The target is an HTH cro/C1-type domain-containing protein from Capnocytophaga.

Target sequence: MISRIYLTFAIRNETKKKQSSEIKIKAKRKMRVVKIKNEVLEKLKEDERAIAHLFLKTNVPITTLKRWITANDEKLTMYGVLLAISEITQTEITEIVEIEES

Starting antibody Fv, numbered sequentially along each chain: VH: QVQLVQSGAEVKKPGASVKVSCKASGYSFAYRNINWVRQAPGQGLEWMGWIFPLSGDTNYAQKVQGRVTMTADTSTSTAYMDLRSLRSDDTAVYYCARFLPFGKFSTGPDEDVWGQGTTVTVSS VL: DIVMTQTPLSLSVTPGQPASISCKSSQSLVDILGYSSLYWYLQKPGQPPQLLIYEVSNRASGVPDRFSGSGSGTDFTLKISRVEAEDVGIYYCMQNNILSATFGQGTKVEIK

Backbone model:
């Protein structure tokens, strides 16, 4: 009596575990990445005042910001960083970013 | 057409406060600074500060720091400048303005736009 | 705070003659890329200020080519090659470094 209850419970748990693994795999395949538009990056590279103001608004070190800007690092799209870029550039967030498939 | 339309003239006594409104139209209000500039009778232009409406971030001129509050309501595209503890030397025309973006960061049709001005008179 | 100093404070010009206004900043306005945050405005009687020149030497839309700006560092000049009656008003220089803006005292230009 008790053994059949545990077996049924064990089968349900294995099924839920398998479904969770399949969802994680599918989520990885559908990775979409938000990136800064190249034209915005080029403007930021050219203006050391903008980078200095990004440091003041985000508390991210200037050397790190320069590295992120050079690589178009995904961390530039953290909301606090996007807000700072939007404020400094006086530009809508939808005009700062684009979507890339990875 | 980009426009900034300000509230009407105000007469106040020393020690009171005044709140001037600036309604924007024709552009994306949340993403552009609104600057406030005043001009006392027969005097030059004096910058008071700016607000970035999206974040509510502000920066105020030293002379008015502690007496001014700038706010923005993105749902009505309206900026506000509240000046407290008024003195007779606060008598001025108060302008709101959208300046050109700094450096190379313009992304569309862009122009320097000023409101019509709001006269605030502070007298006993 | 950056202080902007204009000279002269008043200028009386015969129609058709040139005019020149100087603006000096208390600090260099040049960024690391060589751009300067210096602007010129005209305020005609009874009107809000109107932008004439942005980034030292660029004319705003609709501004006649008789207006020109020049300078670098701390020293800037607005020139009007041939003053016309419609050019009467008060001219201001302004710096804008993203954090703040500062106006000069103004130069009143009149026709004599």
């Amino acid at each position: 009596m008790i053994s059949r209850i545990y077996l049924t419970f064990a089968i349900r748990n294995e099924t839920k575990k398998k479904q969770s693994s399949e969802i994680k795999i599918k989520a990885k395949r559908k990775m979409r990445v938000v990136k800064i538009k190249n034209e915005v990056l080029e403007k930021l590279k050219e203006d050391e005042r903008a980078i200095a103001h990004l440091f003041l608004k985000t508390n991210v070190p200037i050397t790190t910001l320069k590295r992120w800007i050079t690589a178009n690092d995904e961390k530039l799209t953290m909301y606090g960083v996007l807000l700072a870029i939007s404020e400094i550039t006086q530009t809508e967030i939808t005009e700062i970013v684009e979507i890339e498939e990875s | 057409q980009v426009q900034l339309v300000q509230s009407g003239a105000e007469v106040k006594k020393p020690g009171a406060s005044v709140k001037v409104s600036c309604k924007a139209s024709g552009y994306s209000f949340a993403y552009r600074n609104i600057n406030w500039v005043r001009q006392a009778p027969g005097q030059g232009l004096e910058w008071m500060g700016w607000i970035f409406p999206l974040s509510g971030d502000t920066n105020y001129a030293q002379k008015v720091q502690g007496r001014v509050t700038m706010t923005a309501d993105t749902s009505t595209s309206t900026a506000y400048m509240d000046l407290r503890s008024l003195r007779s030397d606060d008598t001025a025309v108060y302008y709101c303005a959208r300046f050109l973006p700094f450096g190379k960061f313009s992304t569309g049709p862009d122009e320097d736009v000023w409101g019509q001005g709001t006269t605030v008179t502070v007298s006993s | 705070d950056i202080v902007m100093t204009q000279t002269p404070l008043s200028l009386s010009v015969t129609p058709g003659q040139p005019a020149s206004i100087s603006c000096k900043s208390s600090q260099s306005l040049v960024d690391i890329l060589g751009y300067s945050s210096l602007y010129w405005y005209l305020q005609k009687p009874g009107q809000p200020p109107q932008l004439l020149i942005y980034e030292v030497s660029n004319r705003a839309s609709g501004v006649p080519d008789r207006f020109s700006g020049s300078g670098s560092g701390t020293d800037f000049t607005l020139k009007i090659s041939r003053v016309e009656a419609e050019d009467v008003g008060i001219y201001y220089c302004m710096q804008n470094n993203i954090l703040s803006a500062t106006f000069g005292q103004g130069t009143k230009v009149e026709i004599k």

All structures and outcomes here are computed, and none is measured.

The first design makes heavy-chain Gly103Ile and light-chain Asp31Arg, and computed binding goes up. In CDR-H3, isoleucine reaches target Lys43, Asp47 and Ala50, where glycine has no stable contact. The CDR-L1 mutation gives up contact with target Arg49 but removes a negative charge near target Asp47. Added packing and reduced repulsion could each outweigh the lost salt bridge between heavy-chain Lys104 and target Glu46. This design becomes the current lead.

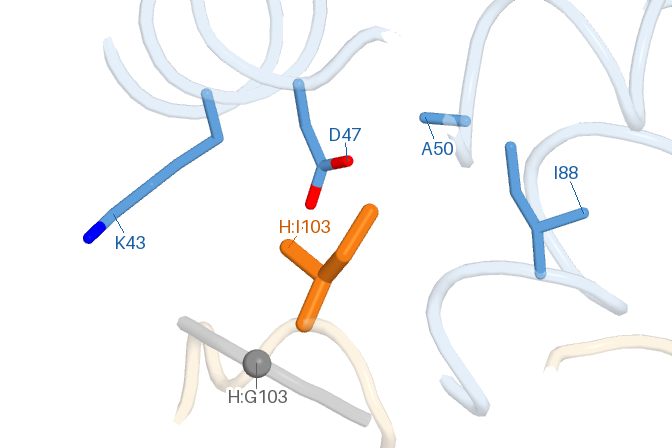
Heavy-chain Gly103Ile, with the old residue in gray, the new in orange, and target Lys43, Asp47, Ala50 and Ile88 in blue. Here and below, any dashes link polar atoms that lie close in one sampled model; the description keeps to bonds found in a majority of the models.

Heavy-chain Ser55Phe with light-chain Ile32Phe is strongly disfavored by the calculation. In the current lead, the CDR-H2 serine rests against target Leu83 and the CDR-L1 isoleucine grazes target Glu48. The mutant cannot be placed reliably on the target, so its contacts are unknown. One or both sites may lack room for an aromatic ring.

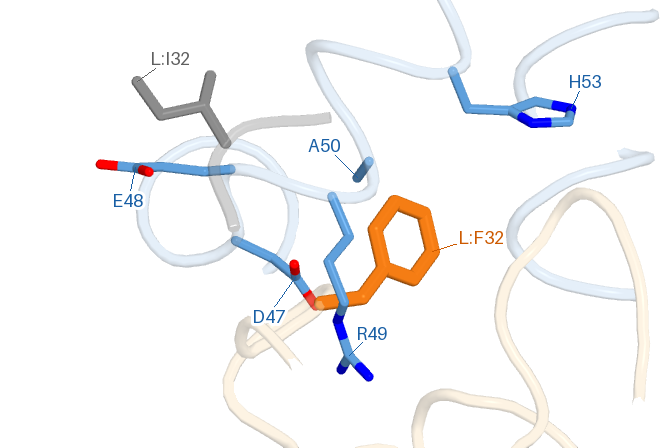
Light-chain Ile32Phe, overlaid on the earlier pose, near target Asp47, Glu48 and Arg49.

Heavy-chain Phe102Leu/Phe105Thr leaves computed binding about the same and is not kept. Leu102 loses the ring's contact with target Arg49. Phe105 spreads over target Glu39, Val40, Lys43 and Thr89, of which threonine retains only Val40. Losing this packing at so little cost suggests that neither CDR-H3 ring is essential.

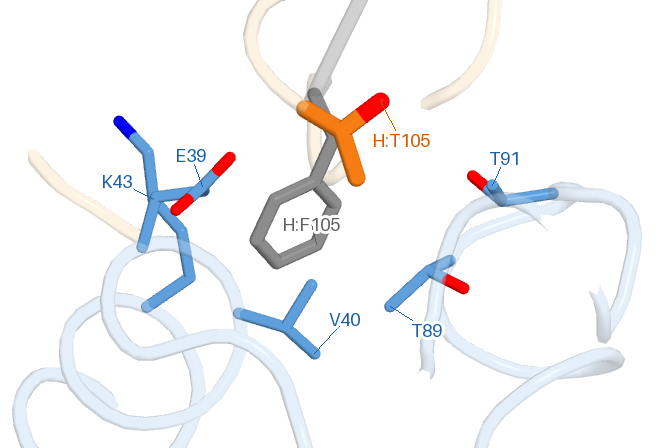
Heavy-chain Phe105Thr with target Glu39, Val40, Lys43, Thr89 and Thr91.

For heavy-chain Asn33Asp/Ile103Thr, the predicted effect is strongly negative. No dependable model of the complex emerges, leaving only the old contacts as a guide. Asn33, in CDR-H1, hydrogen-bonds to target Gln90 through its backbone and side chain, and aspartate would replace its amide donor with a charge. Threonine would offer less nonpolar surface to target Lys43, Asp47 and Ala50. Either change could be responsible.

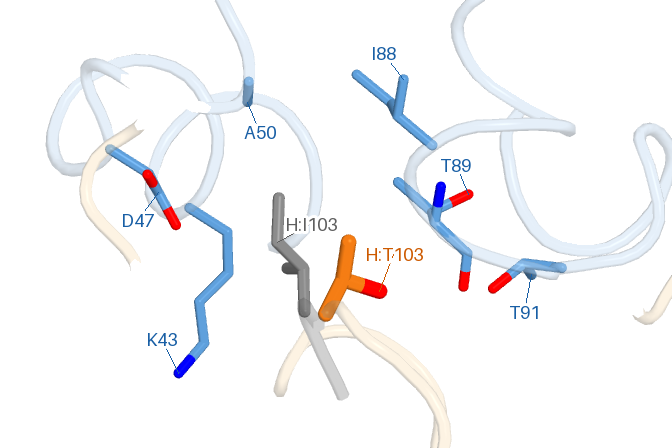
Heavy-chain Ile103Thr, overlaid on the earlier pose, near target Lys43, Asp47 and Ala50.

Heavy-chain Asp57Ser/Phe105Ile is favored by the calculation and becomes the current lead. In CDR-H2, Asp57 forms a salt bridge with target Lys57 but also sits close to target Glu87. Serine holds that lysine through a hydrogen bond and presumably escapes the repulsion. Ile105 keeps the packing against target Val40, Lys43 and Thr89 while letting go of Glu39, and heavy-chain Ile103 now reaches target Ile88. The contributions of the two mutations cannot be separated.

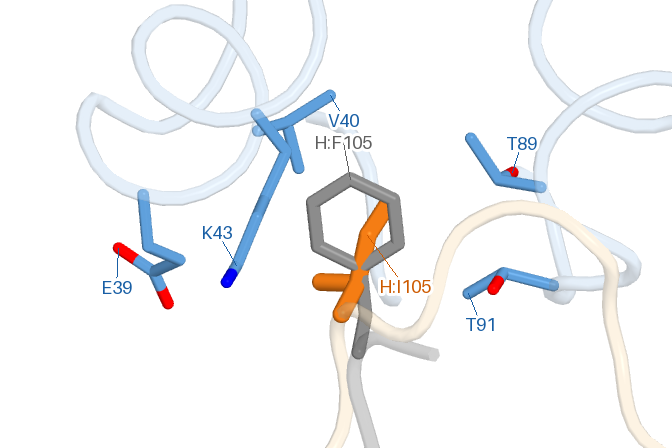
Heavy-chain Phe105Ile with target Glu39, Val40, Lys43, Thr89 and Thr91.

With heavy-chain Tyr31Gln/Lys104Tyr, the design is expected to be a much weaker binder. The CDR-H1 tyrosine lies against target Thr91 and Glu92; glutamine loses Thr91 but hydrogen-bonds to the backbone of target Ile93. Lys104 only brushes target Lys43, and its replacement finds no lasting partner. Nearby, heavy-chain Ile103 trades target Asp47 and Ile88 for Thr89, and heavy-chain Ile105 loses target Lys43. New hydrogen bonds apparently do not repay the lost packing.

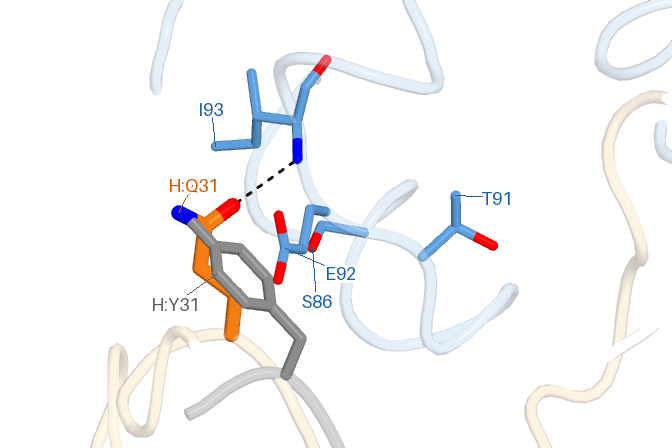
Heavy-chain Tyr31Gln with target Ser86, Thr91, Glu92 and Ile93.

Heavy-chain Phe102Leu with light-chain Ile32Gly is computed to be favorable, and both mutations join the current lead. Neither site does much directly: leucine drops marginal contacts with target Arg49 and Ile88, while glycine replaces a now unengaged isoleucine and just reaches target Glu46 and Glu48. The gains appear next door, where heavy-chain Ile103 and Ile105 add target Thr89 and Thr91, respectively, and light-chain Arg31 settles against target Asp47. Smaller residues may let these loops fit more closely.

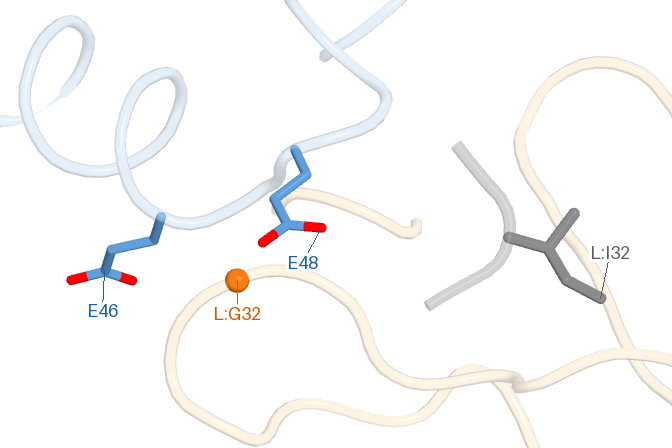
Light-chain Ile32Gly near target Glu46 and Glu48, with the earlier binder overlaid on the mutant's pose.

Combining heavy-chain Asn33Glu with light-chain Asn97Ser sends computed binding sharply down. Glutamate keeps the backbone hydrogen bond to target Gln90 but loses the side-chain bond, and heavy-chain Pro101 also comes away from that glutamine. The CDR-L3 position skims target Arg49 with either residue. Disturbance around target Gln90 seems the likelier cause, despite a new hydrogen bond to it from heavy-chain Arg32.

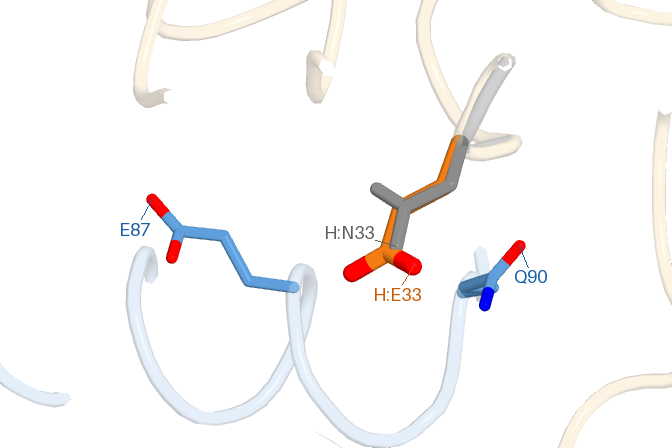
Heavy-chain Asn33Glu with target Glu87 and Gln90.

Heavy-chain Asn33Glu/Lys104Arg is computed to be highly unfavorable. Here glutamate preserves the hydrogen bonding to target Gln90, and Arg104 bonds through its backbone to target Lys43, so the contacts do not explain the drop. Every design with an acid at heavy-chain position 33 fares much worse, however. Partly burying a charge near target Glu87 may be costly, although no design tests this mutation alone.

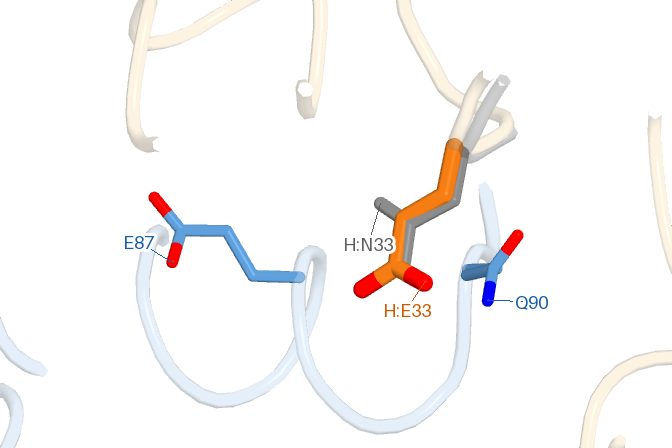
Heavy-chain Asn33Glu beside target Glu87 and Gln90.

Heavy-chain Arg32Val/Phe52Tyr has a negative predicted effect. Valine, like arginine, touches target Gln90. Phe52 packs against target Ser86 and Glu87, whereas tyrosine hydrogen-bonds to Ser86 and the Glu87 backbone and packs only against Glu87. Meanwhile, heavy-chain Leu54 and Ser55 leave target Leu83, and heavy-chain Ile103 leaves target Asp47. Accommodating the hydroxyl may shift CDR-H2 off a useful nonpolar contact.

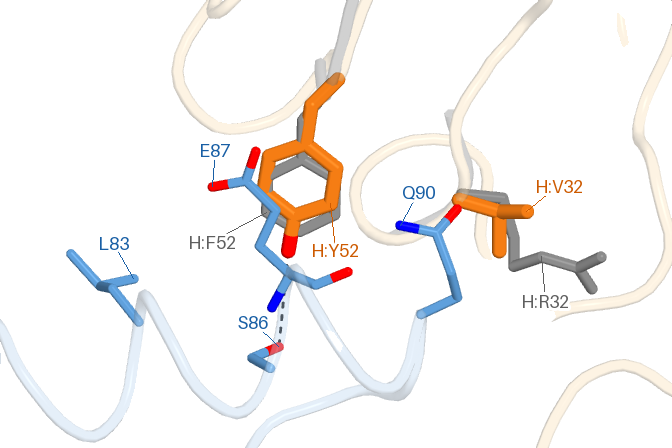
Heavy-chain Arg32Val/Phe52Tyr with target Leu83, Ser86, Glu87 and Gln90.

Heavy-chain Phe52His with light-chain Ile98Ala is heavily disfavored by the calculation. Histidine retains the ring's contacts and adds a hydrogen bond to target Ser86, but heavy-chain Asn33 loses its side-chain bond to target Gln90. In CDR-L3, isoleucine covers target Arg49 and His53, while alanine scarcely reaches His53. Either loss could matter, and again a more polar ring at heavy-chain position 52 accompanies a poorer prediction.

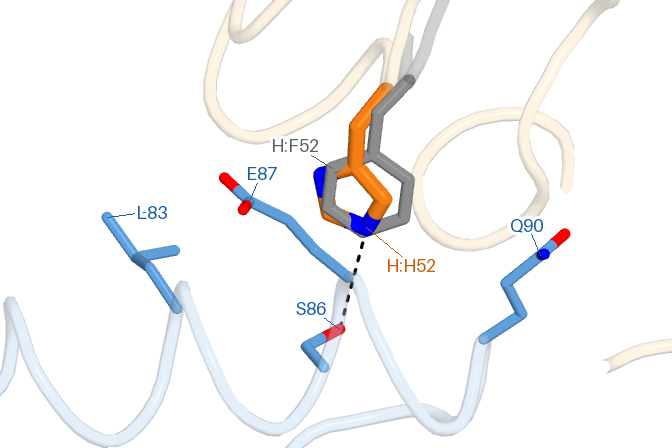
Heavy-chain Phe52His with target Leu83, Ser86, Glu87 and Gln90.

A design carrying heavy-chain Ser57Arg and light-chain Val30Gln is expected to be a weaker binder. Arginine gains a salt bridge to target Glu87 but puts a positive charge beside target Lys57, the serine's hydrogen-bond partner. This mirrors the original aspartate: either charge meets a like charge here, which may be why a neutral residue suits the site. The light-chain mutation loses only a faint contact with target Arg49.

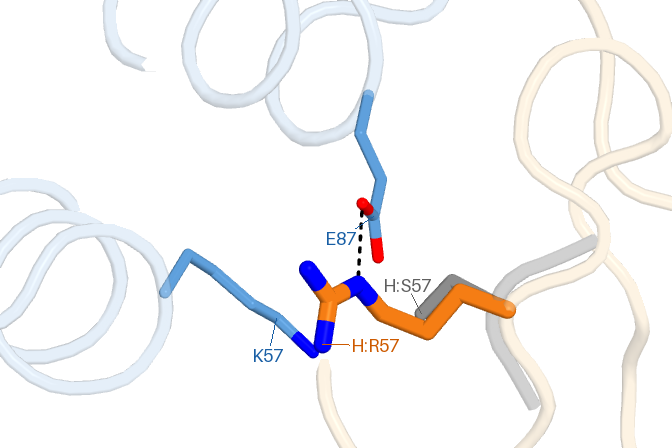
Heavy-chain Ser57Arg with target Lys57 and Glu87.

Heavy-chain Ser28Arg with light-chain Leu33Gly is computed to be roughly neutral, and the current lead stands. Arginine replaces the serine's hydrogen bond to target Glu92 with a salt bridge, apparently an even trade. Leucine and glycine both make only glancing contact with target Glu46, suggesting that this light-chain side chain contributes little.

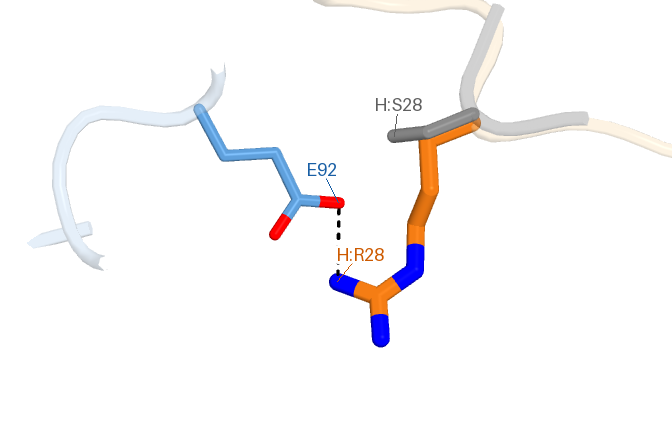
Heavy-chain Ser28Arg with target Glu92.

With heavy-chain Ser28Asp and light-chain Ser37Arg, computed binding goes down. Aspartate gives up the hydrogen bond and packing with target Glu92 and places a like charge beside it. The light-chain arginine forms a salt bridge to target Asp47 from a previously idle position. Repulsion may outweigh that gain, though the bulky arginine could carry a cost of its own.

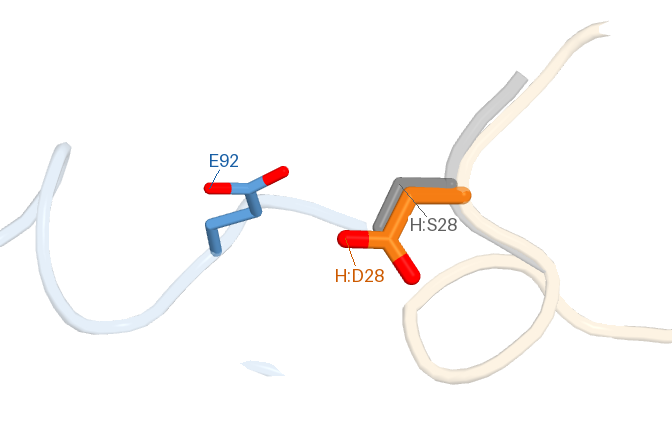
Heavy-chain Ser28Asp with target Glu92.

Light-chain Val30Arg/Ile98Leu has essentially no predicted effect and is not carried forward. Arg30 has no persistent contact, where valine only grazes target Arg49. Leu98 covers target Arg49 and His53 as isoleucine does. Set beside the alanine design, this suggests that aliphatic bulk matters more here than exact branching.

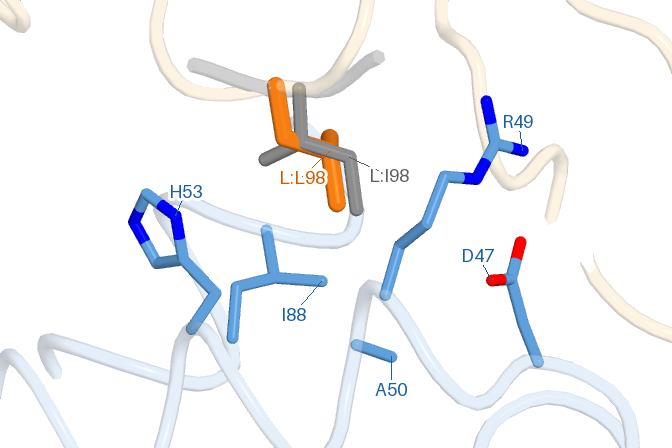
Light-chain Ile98Leu near target Arg49, Ala50 and His53.

The best design overall carries heavy-chain Asp57Ser/Phe102Leu/Gly103Ile/Phe105Ile and light-chain Asp31Arg/Ile32Gly. Its interface is modelled with confidence, and it is expected to be a much stronger binder than the starting antibody.

Final sequence: VH: QVQLVQSGAEVKKPGASVKVSCKASGYSFAYRNINWVRQAPGQGLEWMGWIFPLSGSTNYAQKVQGRVTMTADTSTSTAYMDLRSLRSDDTAVYYCARFLPLIKISTGPDEDVWGQGTTVTVSS VL: DIVMTQTPLSLSVTPGQPASISCKSSQSLVRGLGYSSLYWYLQKPGQPPQLLIYEVSNRASGVPDRFSGSGSGTDFTLKISRVEAEDVGIYYCMQNNILSATFGQGTKVEIK

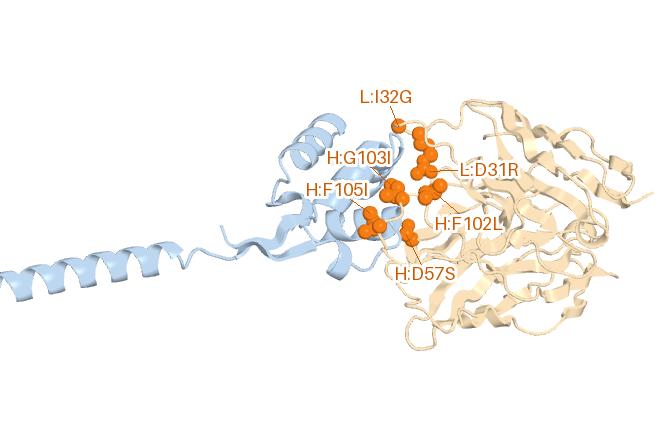
The final complex, with the target in pale blue, the binder in pale orange and the mutated side chains as orange spheres.

Against this target, the predictions favor aliphatic side chains at heavy-chain positions 103 and 105, where isoleucines together cover target Val40, Lys43, Asp47, Thr89 and Thr91. They also favor keeping the neutral amide of heavy-chain Asn33 on target Gln90, the ring of heavy-chain Tyr31 on target Thr91 and Glu92, and the nonpolar ring of heavy-chain Phe52 on target Ser86 and Glu87. A small, neutral hydrogen-bonding residue suits heavy-chain position 57, and serine or arginine suits position 28. On the light chain, the preferred pattern is Arg31 in a salt bridge with target Asp47, a small residue at position 32, and isoleucine or leucine at position 98 against target Arg49 and His53.

The predictions argue against acids at heavy-chain positions 28 and 33, either charge at 57 and more polar rings at 52. They also discourage shortening light-chain Ile98, or placing phenylalanines together at heavy-chain 55 and light-chain 32. Since all mutations come in pairs, these preferences are inferences, but a new hydrogen bond or salt bridge repeatedly fails to help when packing is lost or like charges are brought together.